# Designing a minibinder against a Jiangella DUF222 protein

The target is a DUF222 domain-containing protein from Jiangella, possibly just one domain of it.

Target sequence: MNRPGDHPSAAWASLAPGTVLNAVLETFDAPALSRRDLPRVAAAHQRQGAHLDAMQARVIAELAGRTEPPGGPATAVTIAETLHVELDAATELVSLAVDLVTGLPATLTALDDGSITLPKARLIAHRTRRLGPATRAAVEAVALARAPELTETQLRRWLDDAMTPSNGENGENGEDRASS

Starting binder sequence: SEEDEEDRAWLAELRAILALFQEKLRENQAIARNTGDGGERAYALAKVRVFKDGIAETRAEMRATRERLRARRQ

All structures and binding effects described here are inferred by computation, not observed in experiments.

## Phe21His

Does Phe21His weaken binding?

Prediction: Yes, severely.

In the starting design, Phe21 on the binder's first helix rests against the target's Thr135, Ala138 and Val139. With histidine, no reliable bound arrangement emerges. A polar ring probably suits this largely nonpolar patch poorly. The starting design remains the running best.

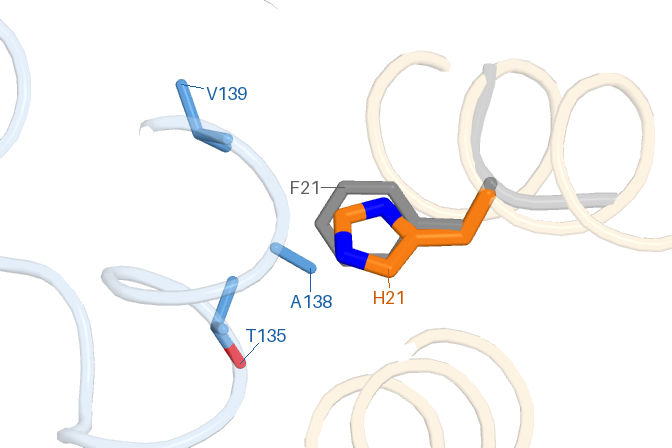
Phe21His near target Thr135, Ala138 and Val139, with the old side chain in gray, the new one in orange and target residues in blue. These views use one predicted model apiece and draw its polar contacts as dashes; only those that persist from model to model count as bonds in the text.

## Phe21Leu

What happens to binding if we go with Phe21Leu?

Prediction: It improves.

Of phenylalanine's target partners, leucine keeps only Ala138, but contacts appear elsewhere. Binder Ile17 reaches target Leu131, binder Phe51 reaches target Ala141, and the backbone of binder Gly54 hydrogen-bonds to target Thr135. A smaller nonpolar side chain may let both binder helices settle more snugly. Leu21 is carried forward.

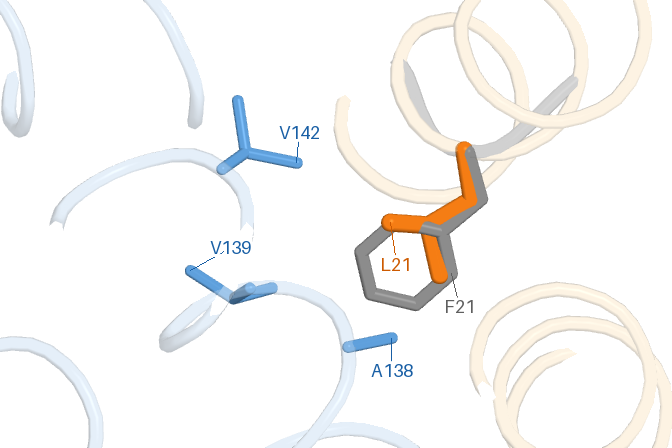
Phe21Leu beside target Ala138, Val139 and Val142.

## Leu20Pro

Is Leu20Pro an upgrade over the running best for binding?

Prediction: No, it's a major downgrade.

Leu20, in the first helix, lies against target Val142. Proline only grazes target Val142 and Ala162, and a new contact between binder Leu21 and target Val139 does not compensate. Proline has less nonpolar reach and cannot donate a backbone hydrogen bond, so it likely harms both the packing and the helix. Leu20 stays.

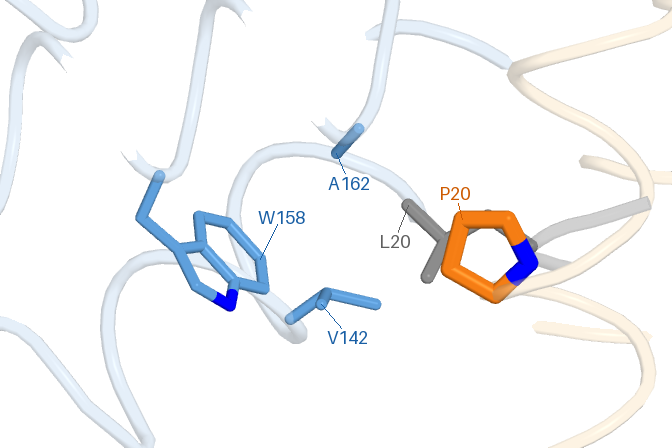
Leu20Pro with target Val142, Trp158 and Ala162.

## Arg15His

Hypothetically, would Arg15His make this binder worse at binding the target or better?

Prediction: Neither better nor worse.

Neither arginine nor histidine at this first-helix position holds a lasting contact with the target, so there seems little to lose or gain. The running best keeps Arg15.

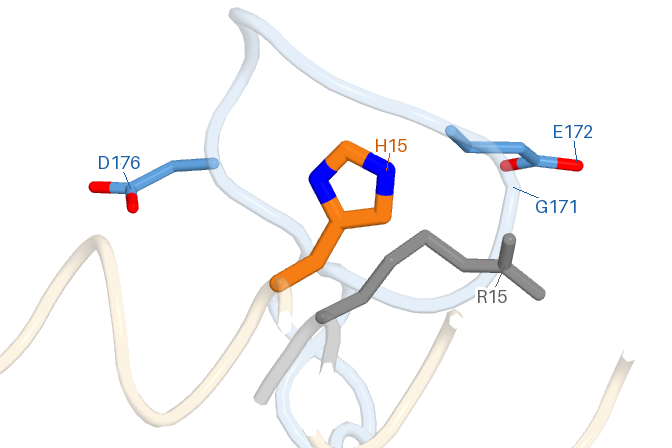
Arg15His with target Gly171, Glu172 and Asp176.

## Ala12Asn

Would Ala12Asn help or hurt the interaction with the target?

Prediction: Neither, really.

Like alanine, asparagine at this first-helix position touches Pro165 in a target loop. Binder Ala16 now meets Pro165 too, and binder Arg15 forms a salt bridge with target Glu172. Extra contacts need not bring a predicted gain, and the change is not kept.

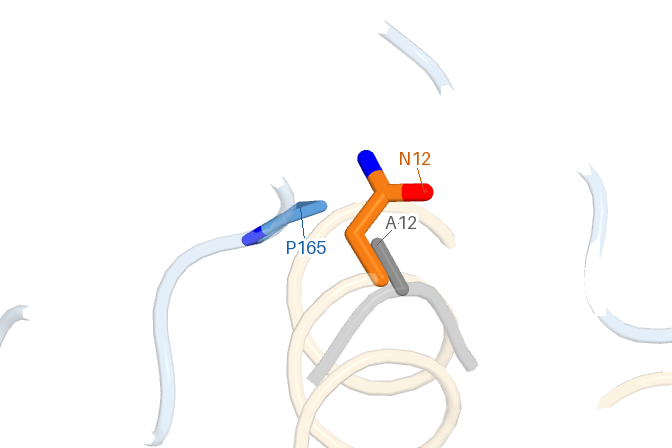
Ala12Asn next to target Pro165.

## Glu57Tyr

Would the Glu57Tyr variant hurt the binder's grip on the target?

Prediction: Yes, it would weaken binding greatly.

Glu57, on the binder's second helix, sits against target Gly132, Pro133 and Ala134, where a loop turns into a helix. It hydrogen-bonds to the backbone of Ala134 and Thr135, and also to the Thr135 side chain. The first turn of a helix has unpaired backbone NH groups that welcome a carboxylate. Bulky, neutral tyrosine probably cannot cap them that way, and the model finds no convincing placement for the variant. Glu57 stays.

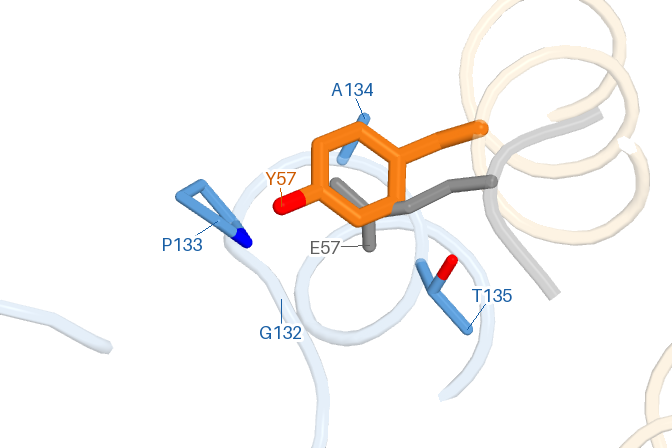
Glu57Tyr by target Gly132, Pro133, Ala134 and Thr135.

## Glu57Val

Does Glu57Val weaken binding?

Prediction: Yes, it does, and by a lot.

Again no dependable complex emerges. Valine is small, so tyrosine's bulk is unlikely to be the whole story. Both replacements remove the carboxylate that bonds to target Ala134 and Thr135, which is the likelier shared cause. The running best is unchanged.

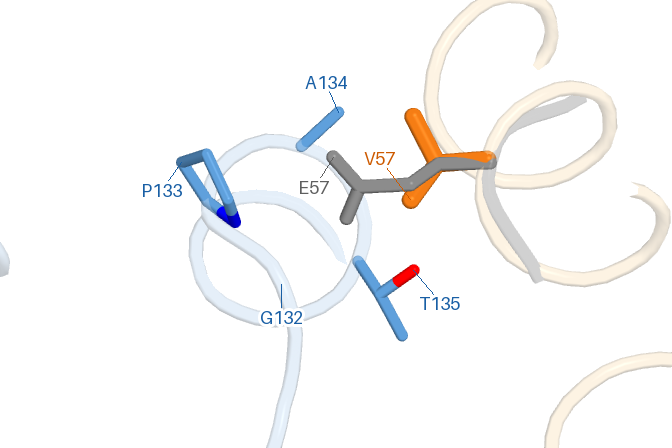
Glu57Val with target Gly132, Pro133, Ala134 and Thr135.

## Trp10Asp

What happens to binding if we go with Trp10Asp?

Prediction: Binding gets much weaker.

Trp10, early in the first helix, leans on the target's loop residues Arg130 and Leu131. Aspartate forms a salt bridge with Arg130 but loses Leu131, while binder Ala16 picks up target Pro165. A charge pair that must compete with water is apparently a poor trade for a broad aromatic surface. Trp10 is retained.

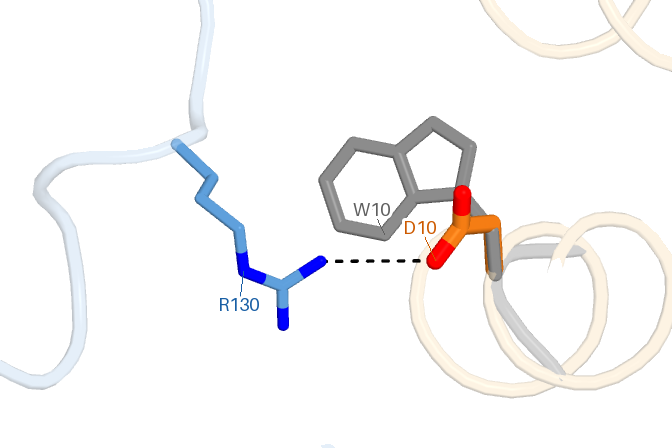
Trp10Asp beside target Arg130.

## Met62Gln

Is Met62Gln an upgrade over the running best for binding?

Prediction: No, it's a sideways move.

Position 62 is on the second helix, and neither side chain engages the target consistently. Making it more polar therefore seems to matter little to the interface. Met62 stays.

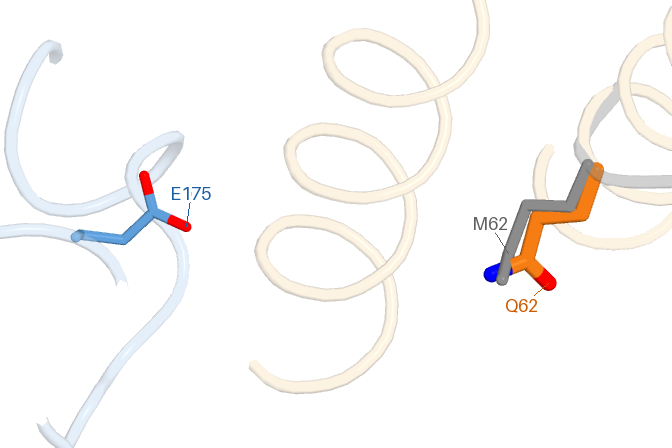
Met62Gln shown with target Glu175.

## Lys24Glu

Hypothetically, would Lys24Glu make this binder worse at binding the target or better?

Prediction: Better.

Lys24, on the first helix, touches target Val142. Glutamate preserves that contact and adds a salt bridge to Arg146, one turn further along the same target helix. Reversing the charge plausibly turns a repulsion into an attraction, and unlike Trp10Asp it gives up no packing partner. The running best now carries Leu21 and Glu24.

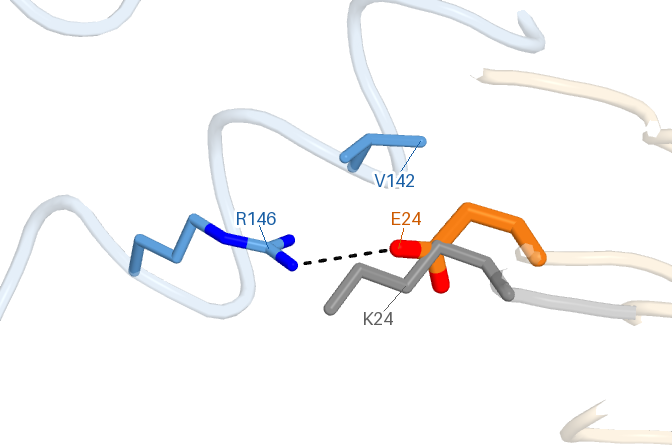
Lys24Glu with target Val142 and Arg146.

## Gly54Ile

Would Gly54Ile help or hurt the interaction with the target?

Prediction: Hurt, badly.

Gly54 lies in the second helix, close enough to target Thr135 to hydrogen-bond through its backbone. The isoleucine variant yields no trustworthy binding geometry. The helices probably approach too closely here to fit a branched side chain between them. Gly54 is kept.

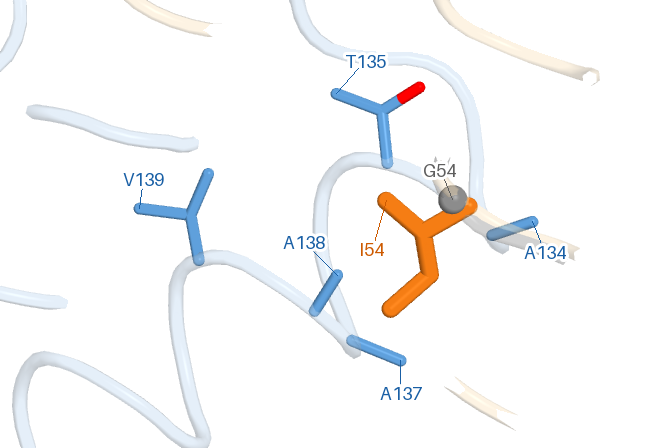
Gly54Ile with target Ala134, Thr135, Ala137, Ala138 and Val139.

## Leu21Phe

Would the Leu21Phe variant hurt the binder's grip on the target?

Prediction: Yes, it would weaken binding considerably.

This restores the original residue, now alongside Glu24. Phenylalanine again touches target Thr135 and Val139 as well as Ala138. However, binder Phe51 loses target Ala141, and binder Gly54 loses its hydrogen bond to Thr135. Both contacts arrived with leucine, which supports the idea that the ring props the second helix away from the target. Leu21 stays.

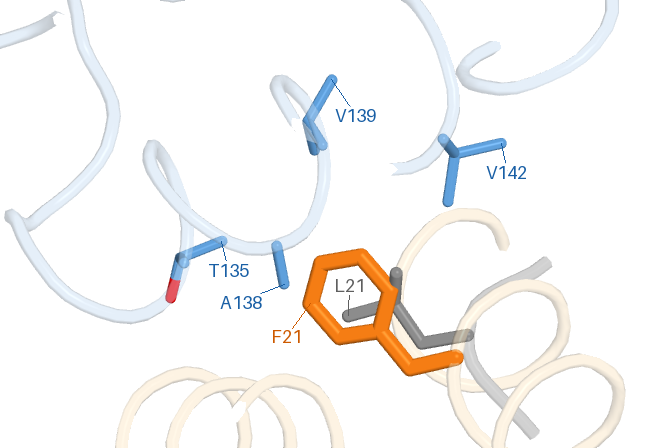
Leu21Phe with target Thr135, Ala138, Val139 and Val142.

## Glu57Asp

Does Glu57Asp weaken binding?

Prediction: No, binding looks unaffected.

Aspartate keeps the hydrogen bonds to the backbone of target Ala134 and Thr135 and to the Thr135 side chain. It still touches Gly132 and Ala134, and trades packing against Pro133 for Thr135. Set beside tyrosine and valine, this suggests that the carboxylate matters more than the exact length of the side chain. With no clear gain, Glu57 remains.

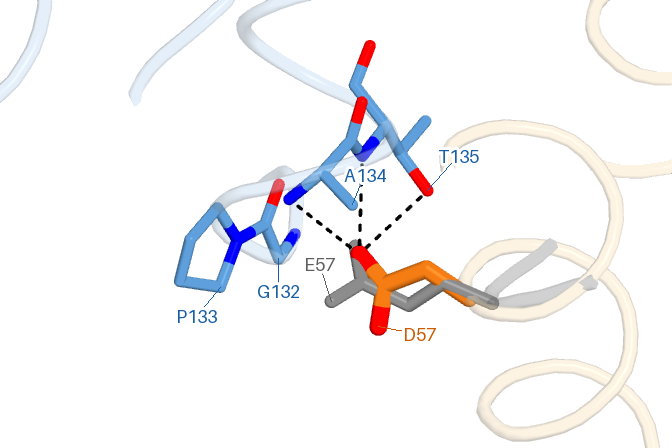
Glu57Asp by target Gly132, Pro133, Ala134 and Thr135.

## Glu13Trp

What happens to binding if we go with Glu13Trp?

Prediction: Binding gets weaker.

In the running best, first-helix Glu13 rests on target Met163. Tryptophan keeps that contact, hydrogen-bonds to the Met163 backbone and reaches target Leu131. Meanwhile, binder Trp10 loses Leu131, and binder Leu20 loses the contact it has by now with target Trp158. The large ring seems to gain its place at its neighbors' expense. The change is dropped.

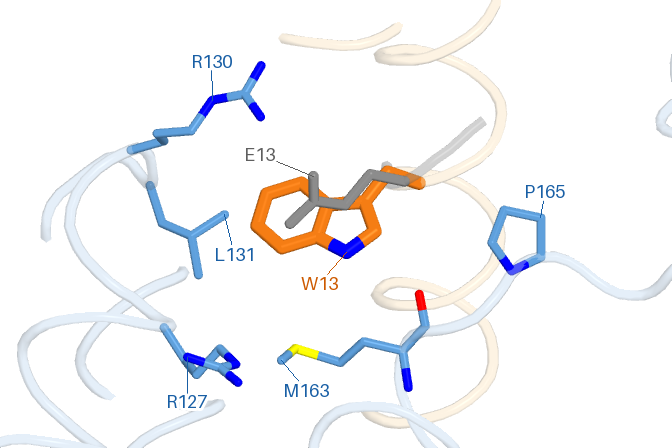
Glu13Trp among target Arg127, Arg130, Leu131, Met163 and Pro165.

## Leu21Met

Is Leu21Met an upgrade over the running best for binding?

Prediction: No, it's a downgrade.

Methionine touches target Ala138 as leucine does, and binder Glu13 gains a salt bridge with target Arg127. But binder Phe51 again loses target Ala141, as it does with phenylalanine at position 21. Being nonpolar is apparently not enough, and leucine's compact, branched shape may seat the second helix better than a longer, flexible chain. Leu21 is retained.

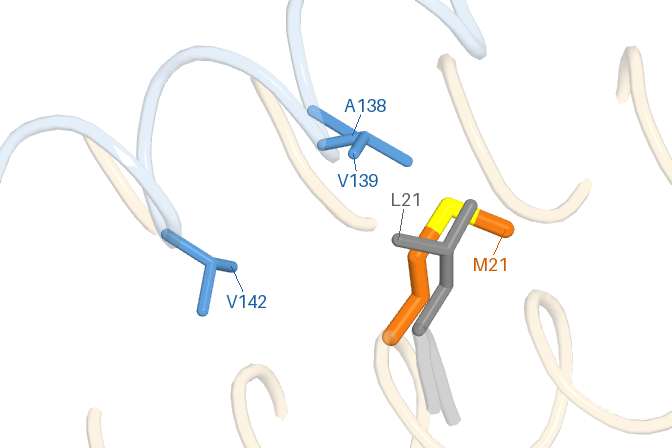
Leu21Met beside target Ala138, Val139 and Val142.

## Arg15Ile

Hypothetically, would Arg15Ile make this binder worse at binding the target or better?

Prediction: Neither; it comes out about the same.

In the current running best, Arg15 touches target Glu175, whereas isoleucine makes no persistent contact. Since histidine is also tolerated here, position 15 probably contributes little. Arg15 stays.

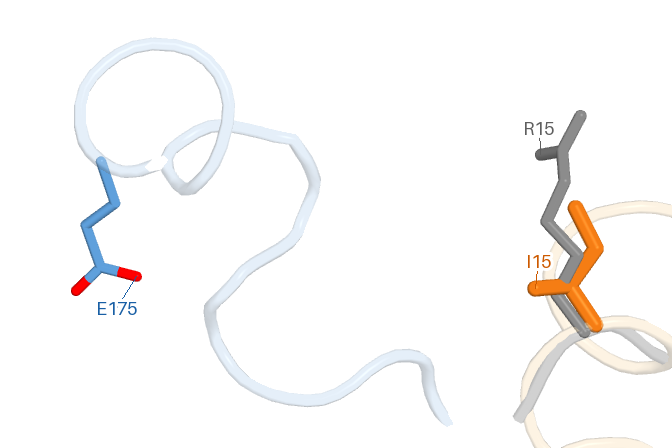
Arg15Ile near target Glu175.

## Gly54Phe

Would Gly54Phe help or hurt the interaction with the target?

Prediction: Hurt, and severely.

Where glycine's backbone bonds to target Thr135, phenylalanine leaves the model without a credible complex. A flat ring fares as poorly as branched isoleucine, pointing again to a lack of room. Gly54 stays.

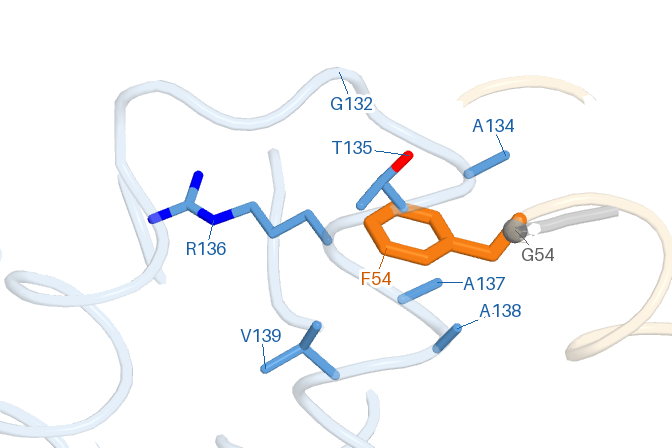
Gly54Phe with target Gly132, Ala134, Thr135, Arg136, Ala137, Ala138 and Val139.

## The final design and what the target wants

The best design overall carries Phe21Leu and Lys24Glu. It is predicted to bind far better than the start, with a confidently modelled interface.

Final binder sequence: SEEDEEDRAWLAELRAILALLQEELRENQAIARNTGDGGERAYALAKVRVFKDGIAETRAEMRATRERLRARRQ

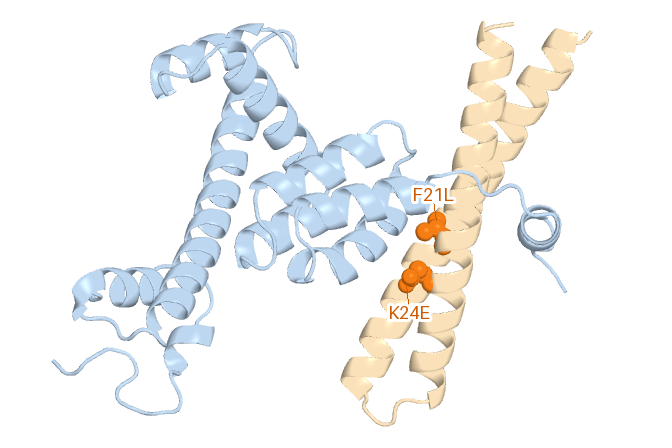
The whole final complex, with the target in pale blue, the binder in pale orange and the side chains that differ from the start as orange spheres.

The predictions favor close nonpolar packing along the target helix bearing Ala138, Ala141 and Val142. Binder Leu20, Leu21, Val50 and Phe51 provide it, although the last two are untested. Position 21 does best with leucine, ahead of methionine, phenylalanine and histidine. Toward the target's Arg130 and Leu131, the predictions favor keeping the broad ring of binder Trp10, with untested Ile17 spanning target Leu131 and Met163.

They also favor acidic side chains in two places: glutamate or aspartate at binder position 57, capping the target helix at Ala134 and Thr135, and glutamate at position 24, facing target Arg146. Glycine at binder position 54 appears to allow a close approach to target Thr135, which also hydrogen-bonds to binder Thr58. Binder positions 12, 15 and 62 tolerate the changes tried.

The changes to avoid, on these predictions, are bulk at binder position 54, tryptophan at 13, proline at 20, loss of the carboxylate at 57, and trading Trp10's packing for a salt bridge. A new contact is best judged together with what it costs the rest of the interface.